User: A tryptophan on one helix stands out in the binding site of this target, a helix-turn-helix transcriptional regulator from Paludisphaera.

The target sequence is MSCDGVEMGDSESHSAEWNELKREVSRRVREIRLELYGEHGGPMLASAIDVPYRNWVRYESGATMPGPALLRFLEVTGANPNWLLTGDGPRFSGQADQD

The starting minibinder is QYYKKLKKIAKKYDEKGKSEDGAEVVAFLWYVLQKKHEGEKLTKKDLKIFKKLIKELKKEDPEFAKELEKFFDELYKEMEEQ

Structure prediction before any mutation:
């Protein structure tokens, strides 16, 4: 058992998989921005989803985007939420399998 | 309408200062809604992903997790009936 009386801390609280997920989502959010708005398009995308640019910078750098902002991001960009979360499938939901 | 309901749930917990806790689950539920709109069913892989995400949220915010799980259960039932 753990020395400090915390048996479940290592096994339950901060799985490496969960922490990696948050980093991957942030990275993929930046990928979508680069694809649609280019290297200097951060302010444009932030404005489109009604987010202050200073907050947007953080979301591309590891901070978790709040649920409401994330939904606006998905609506505005058409990003595939499954791809955003897992890396699997097409990057955009409106992207048919071959069209 | 499920899209409006999901937005309302997300906004409710944002107003409580908890909107970051469930962001990944909210995004996945948006994906579930897209599948429902297209007439698709959830796969085994989809169910595994939801289980993982909801399990992690339950550790941090069980109240938010309960509401999102209820939303998912309602969706899943309707998708199995289409």
């Amino acid at each position: 058992m753990s020395c400090d009386g915390v048996e479940m801390g290592d096994s339950e609280s901060h799985s490496a998989e969960w922490n990696e997920l948050k980093r991957e989502v942030s990275r993929r959010v930046r990928e979508i921005r680069l694809e649609l708005y280019g290297e200097h398009g951060g302010p444009m995308l932030a404005s489109a989803i009604d987010v202050p640019y200073r907050n947007w910078v953080r979301y591309e750098s590891g901070a978790t985007m709040p649920g409401p902002a994330l939904l606006r991001f998905l609506e505005v960009t058409g990003a595939n939420p499954n791809w955003l979360l897992t890396g699997d499938g097409p990057r955009f939901s409106g992207q048919a399998d071959q069209d | 309408q499920y899209y409006k309901k999901l937005k309302k749930i997300a906004k409710k917990y944002d107003e409580k200062g908890k909107s970051e806790d469930g962001a990944e689950v909210v995004a996945f539920l948006w994906y579930v809604l897209q599948k429902k709109h297209e007439g698709e069913k959830l796969t085994k892989k989809d169910l595994k992903i939801f289980k993982k995400l909801i399990k992690e949220l339950k550790k941090e915010d069980p109240e938010f997790a309960k509401e999102l799980e209820k939303f998912f259960d309602e969706l899943y039932k309707e998708m199995e009936e289409q």

How do they fit together?

Reply: All structures and outcomes here are computed, so every statement about binding is a prediction from a modeled interface. The tryptophan is target W18, met by binder E24, L53 and E56. The binder's second helix lies across target L70, L71, L74, P81 and L85, with its first and third helices reaching charged residues on either side.

User: Taking that binder as the parent sequence, what does K7A+D14I do in its first helix?

Reply: Predicted affinity falls sharply. In the parent, K7 forms a salt bridge with target E75 and D14 rests against target P68. Alanine cannot keep the charge pair, but the variant has no reliable pose, so the two effects cannot be separated.

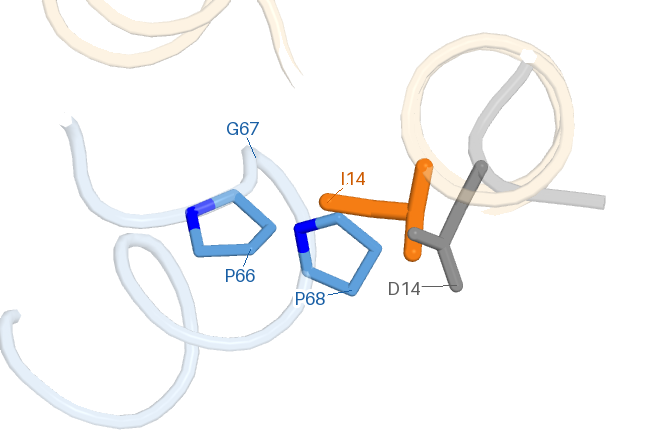
D14I is overlaid on the parent pose near target P66, G67 and P68, with the old side chain gray, the new one orange and target residues blue. Here and below, any dashes link polar atoms that lie close in one sampled model; only those that persist from model to model count as bonds in the text.

User: What about L6F+E20V+Q34V+I49S?

Reply: This variant ranks far worse, with no dependable placement. Binder L6 normally touches target L71, E20 meets target T64 and P66, and Q34 lies on target P81 while hydrogen-bonding to S93. Valine's side chain cannot make that bond, one possible cost among several.

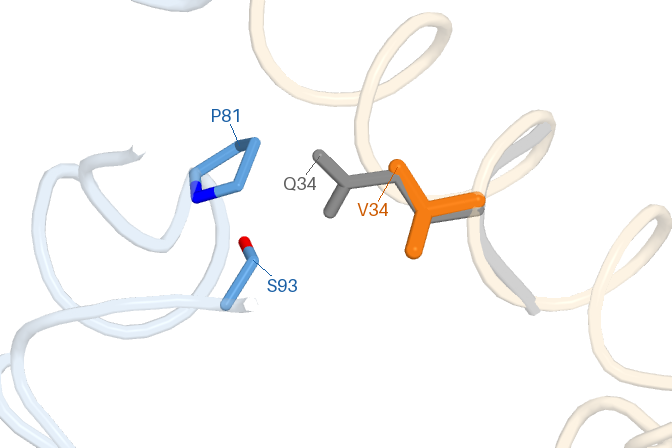
Q34V is overlaid on the parent pose beside target P81 and S93.

User: And E24Y+Y31L+I49V+E56Y?

Reply: Predicted affinity is about level, so the parent stays. E24 touches target W18 and L85 and pairs with K22. Tyrosine gives up that salt bridge, but extends the packing to target L21, K22, V25, T64 and L70 and hydrogen-bonds to T64. Binder L31 keeps the contacts with target P81 and N82, and Y56 stays on W18. Binder E20 loses target P66 and W30 loses P81, so gains and losses may cancel.

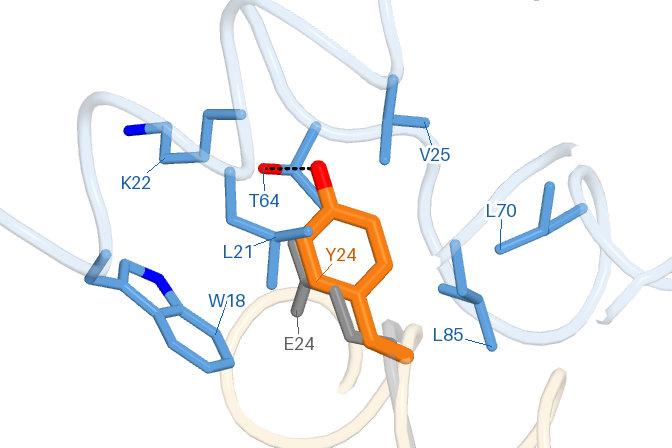
E24Y is shown among target W18, L21, K22, V25, T64, L70 and L85.

User: How does A10D+D14E+E24A+K59R fare?

Reply: It is expected to be a much weaker binder, and its pose is uncertain. Aspartate puts a charge where A10 meets nonpolar target P68, while alanine at 24 removes both the charge and most of the reach of E24. Either could matter.

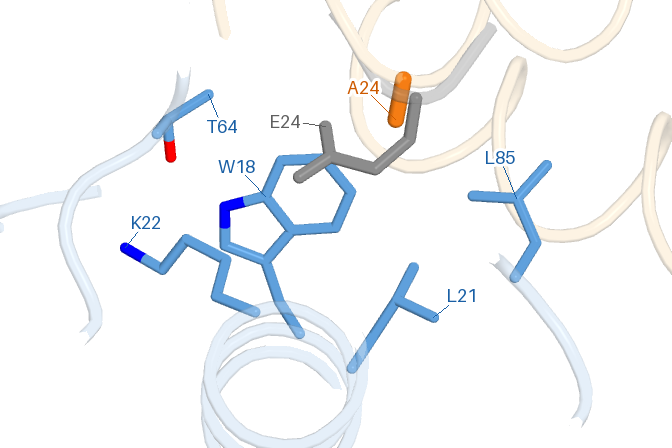
E24A is shown with target W18, L21, K22, T64 and L85.

User: What happens with K7R+I49L?

Reply: The pair is predicted to be harmless, with no real gain, and is not adopted. Arginine preserves the salt bridge to target E75 and adds contact with L71, though binder E20 slips off target P66. Like isoleucine, L49 only grazes target N82 and T86.

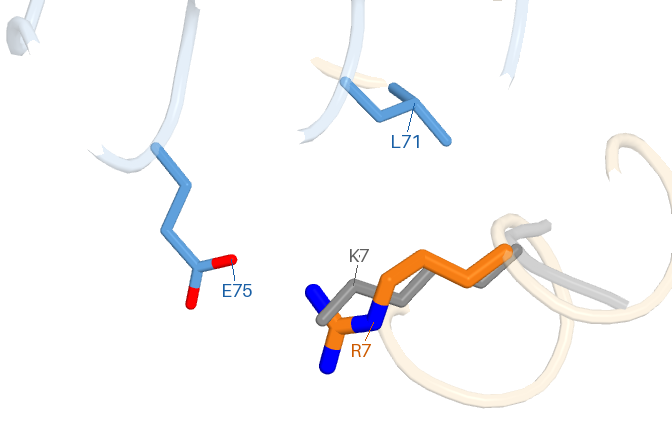
K7R is shown beside target L71 and E75.

User: What of S19H+E20I+Q34R+L53R?

Reply: Predicted affinity drops steeply, and no clear pose emerges. Binder S19 sits in a loop against target P66, sharing a backbone hydrogen bond with G67, and histidine may crowd that approach. L53R also puts a charge where leucine covers target W18.

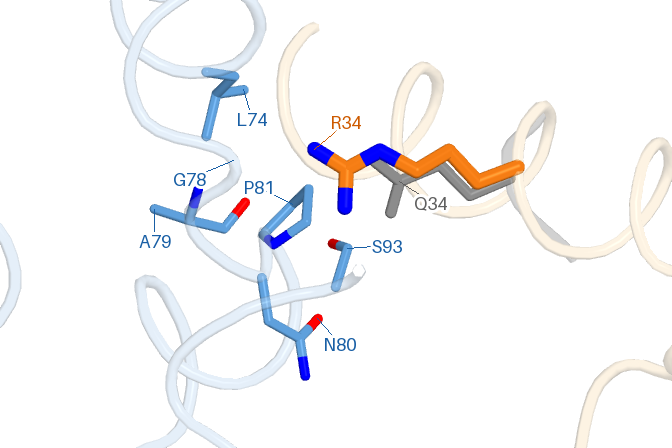
Q34R is overlaid on the parent pose near target L74, N80, P81 and S93.

User: And S19D+I49T?

Reply: It ranks about the same, leaving the parent in place. Binder D19 still touches target P66 but lacks the backbone bond to G67, suggesting that bond is dispensable. Threonine at 49 just brushes target T86, so this peripheral position seems to accept a polar group.

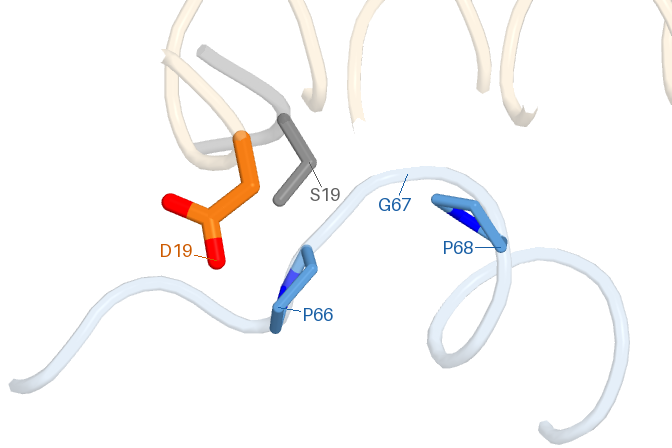
S19D is shown with target P66, G67 and P68.

User: What does E20D+Q34I give?

Reply: A much weaker binder is expected, with no trustworthy pose. Aspartate keeps the charge of E20 but has less reach toward target T64 and P66, and isoleucine cannot hydrogen-bond to target S93. Both also favor helices less than the residues they replace, which might unsettle the binder's second helix.

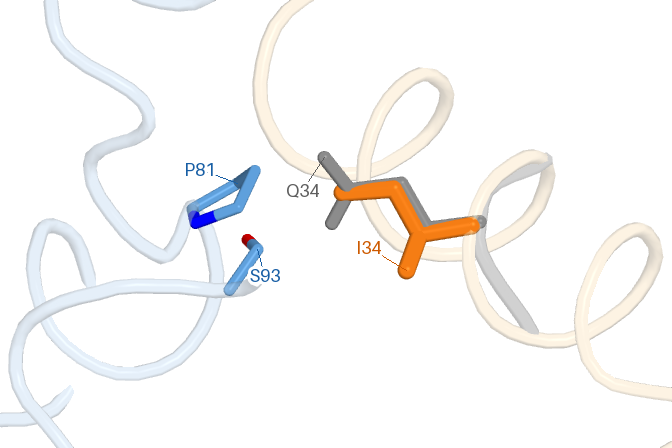
Q34I is overlaid on the parent pose next to target P81 and S93.

User: How about S19L+E24W+K45H+L53W?

Reply: These replacements are predicted to be very harmful together. Two new tryptophans may overfill the space around target W18, and mostly neutral histidine is a poor substitute in the salt bridge from K45 to target D88. Without a settled pose, both ideas remain conjecture.

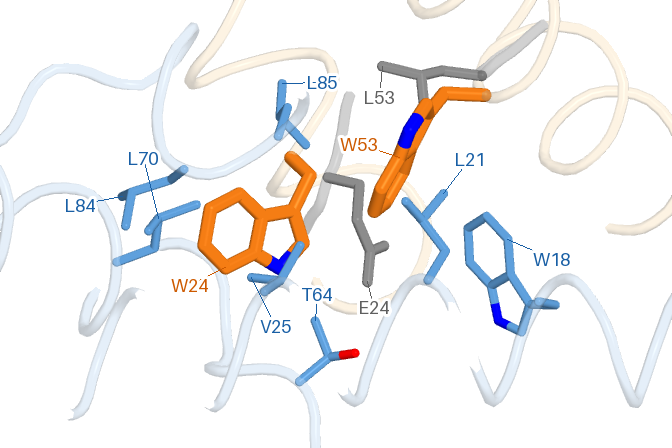
E24W and L53W are shown with target W18, L21, V25, T64, L70 and L85.

User: And K7F+A10E+Y31E+K52S?

Reply: The ranking is far worse, and the binder finds no convincing position. The lysines that pair with target E75 and E17 are both gone, and glutamates arrive where the binder meets target P68 and P81. That added negative charge plausibly suits an acidic target poorly.

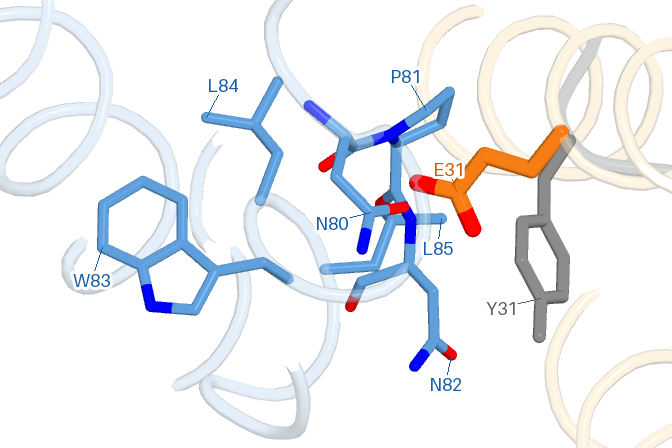
Y31E is overlaid on the parent pose near target N80, P81, N82 and L85.

User: What comes of L6F+K7R+Y31F+I49A?

Reply: Predicted affinity falls a long way, with no reliable pose. Since K7R is tolerated alongside I49L, suspicion shifts to the others. F6 may be too bulky against target L71. F31 loses a hydroxyl near target P81 and N82, but the tolerated L31 lacks one too.

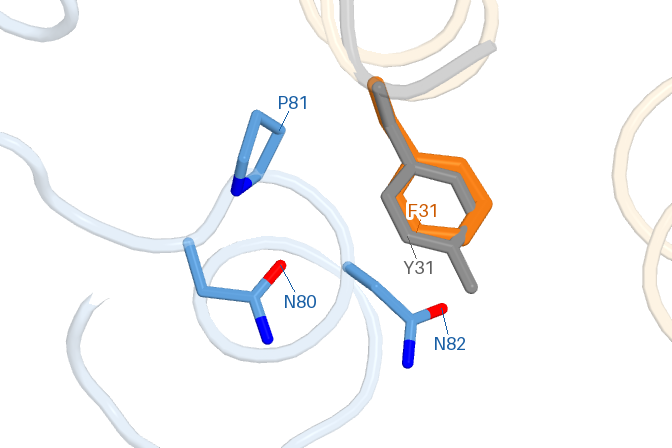
Y31F is overlaid on the parent pose beside target N80, P81 and N82.

User: What about A10I+E24M+Q34E+E56D?

Reply: This one ranks far worse and cannot be placed with confidence. Isoleucine adds branching where A10 meets target P68, methionine cannot pair with target K22, E34 brings a charge beside target P81, and D56 has less reach toward target W18. No single cause stands out.

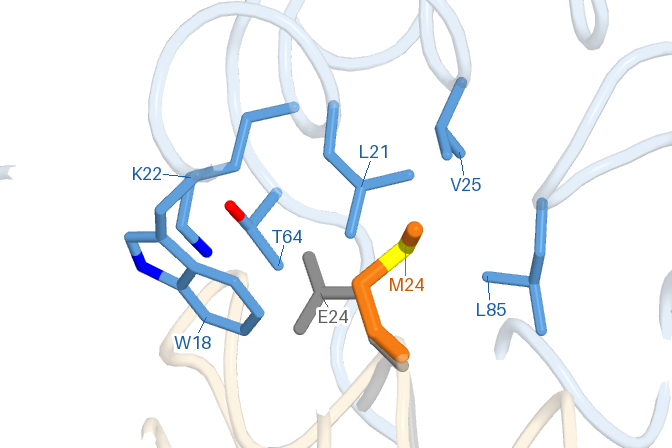
E24M is overlaid on the parent pose among target W18, L21, K22, V25, T64 and L85.

User: And K7W+E20L?

Reply: It is expected to be a weaker binder, though it keeps a defined pose. Binder W7 spreads over target P68, L71 and R72 but forfeits the E75 salt bridge. Binder L20 still meets target T64 and P66, and E24 gains target L21. The extra packing apparently fails to repay the loss of one or both charged side chains.

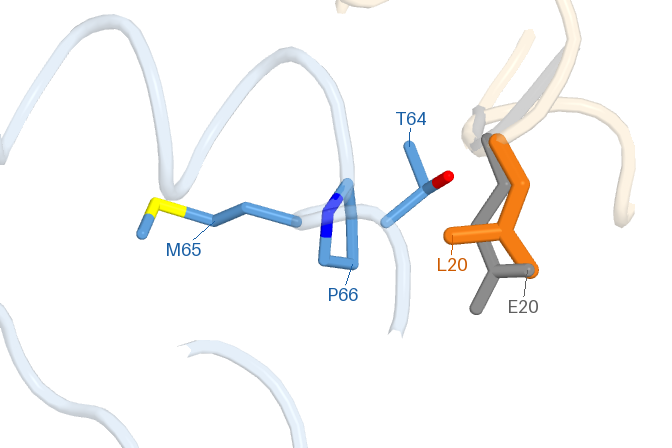
E20L is shown with target T64, M65 and P66.

User: What does L6P+A10L+E20P+E24P do?

Reply: It is predicted to be severely harmful, leaving no clear pose. Proline lacks the backbone NH that helical hydrogen bonding needs, so it probably distorts the binder's first two helices, which supply most of the interface.

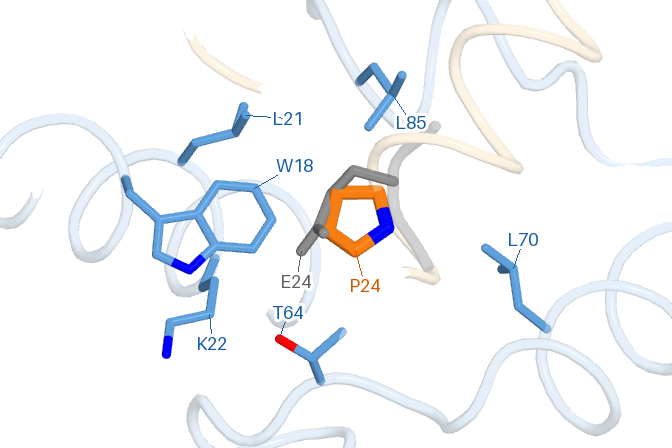
E24P is shown with target W18, L21, K22, T64, L70 and L85.

User: And L6F+Y31V?

Reply: Predicted affinity plunges, and the placement is uncertain. Valine may be too short to cover target P81 and N82 as tyrosine and leucine do. Every variant so far with L6F also ranks far worse, hinting at limited room by target L71, although it never appears alone.

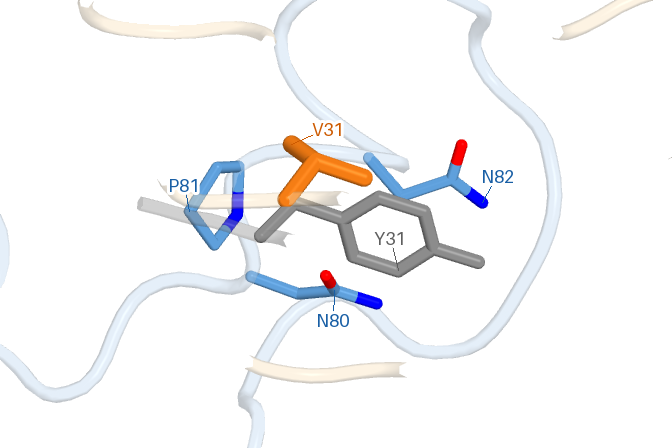
Y31V is overlaid on the parent pose next to target N80, P81 and N82.

User: How does A10Y+E24Y+K52E+E56L compare?

Reply: It ranks far below the parent, without a dependable pose. E24Y is tolerated in another combination, so its companions are likelier causes. Y10 puts a large ring against target P68, and K52E turns attraction to target E17 into probable repulsion.

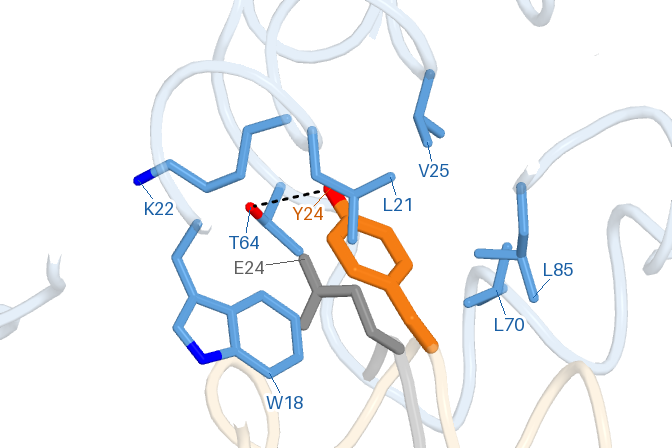
E24Y is shown with target W18, L21, K22, V25, T64, L70 and L85.

User: What about A23S+E24Y?

Reply: Predicted affinity rises, and this becomes the parent sequence. Where A23 only skims the target, serine hydrogen-bonds to the backbone of target M65 and G67. Binder Y24 lies against target W18, L21, K22, V25, T64 and L85, with a hydrogen bond to T64, an arrangement suited to a nonpolar ring with a polar tip. The K22 salt bridge goes, as do the bond from binder S19 to target G67 and the contact of E20 with P66. The gain belongs to the pair, since neither replacement appears alone.

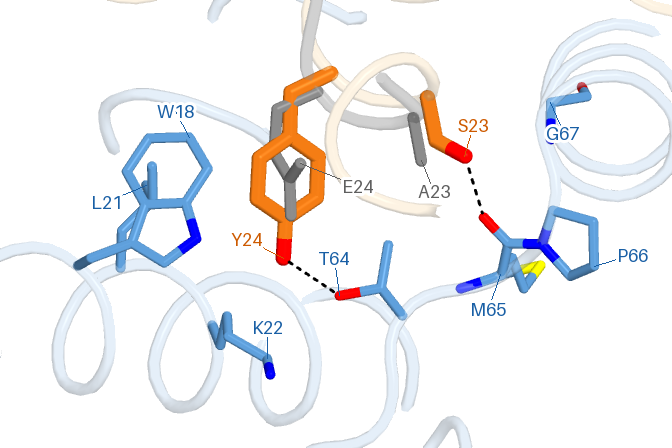
E24Y and A23S are shown with target W18, L21, K22, T64, M65, P66 and G67.

User: On that parent, what does S19G+I49N+E60M+L75I do?

Reply: It ranks better, and all four replacements carry into the new parent. Binder G19 restores the backbone bond to target G67, perhaps through glycine's flexibility, and E20 regains target P66. E60 has no lasting contact, whereas methionine's pliable nonpolar chain reaches target H14 and W18. Binder N49 touches target T86 more lightly than isoleucine does, and position 75 stays off the interface. Their individual shares are unknown.

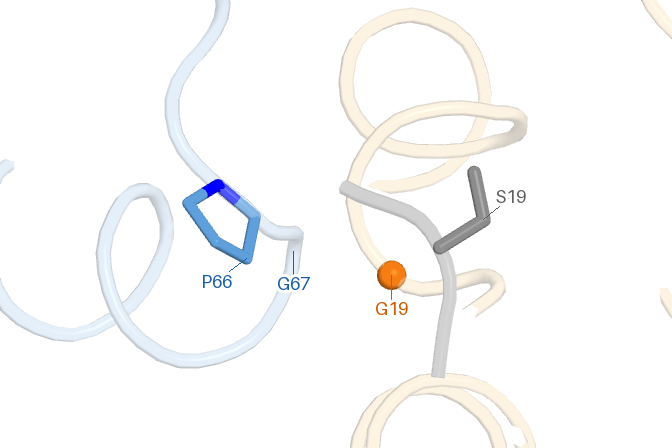
S19G is shown beside target P66 and G67.

User: And Y24H+F28K on that sequence?

Reply: A far weaker binder is expected, with no credible pose, so the parent stands. Histidine offers a smaller, more polar ring to the patch around target W18, and lysine puts a charge where F28 covers target L85. Both plausibly erode the nonpolar center of the interface.

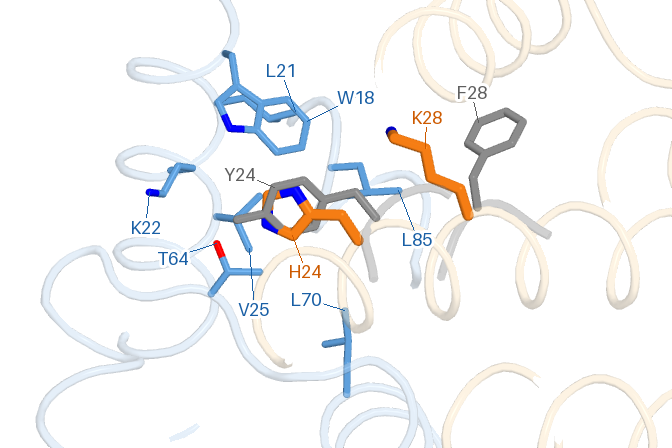
Y24H and F28K are overlaid on the parent pose near target W18, L21, K22, V25, T64, L70 and L85.

User: Which design is best overall?

Reply: The one carrying S19G+A23S+E24Y+I49N+E60M+L75I, which ranks better than the start and has a confidently predicted interface.

Its sequence is QYYKKLKKIAKKYDEKGKGEDGSYVVAFLWYVLQKKHEGEKLTKKDLKNFKKLIKELKKMDPEFAKELEKFFDEIYKEMEEQ

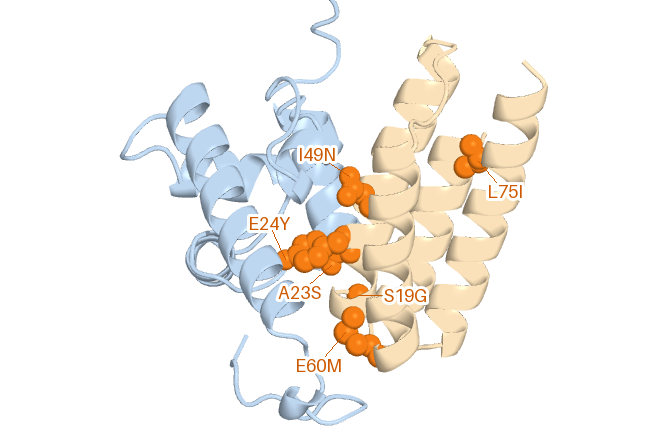
The final complex has the target in pale blue, the binder in pale orange and the side chains that differ from the start as orange spheres.

User: So what does this target want from a binder?

Reply: The predictions favor a largely nonpolar face on the binder's second helix: V26 on target L71, A27 on L70, F28 on L85, W30 across L71, L74 and P81, and Y31 on P81 and N82. They favor tyrosine at 24 against target W18 and its neighbors, together with a small hydrogen-bond donor, S23, facing the backbone of target M65. Glycine at 19 beside target G67 and methionine at 60 on target H14 and W18 belong to the best combination.

Around the edge, they favor positive side chains at binder 7, 45 and 52 for target E75, D88 and E17, and keeping E20 and the hydrogen-bonding Q34. Binder position 49 accepts several side chains. The changes to avoid appear to be bulk at binder 6 or 10, prolines in the contacting helices, lost positive charges at the edge and new charges on the nonpolar face, though that evidence comes from combined replacements.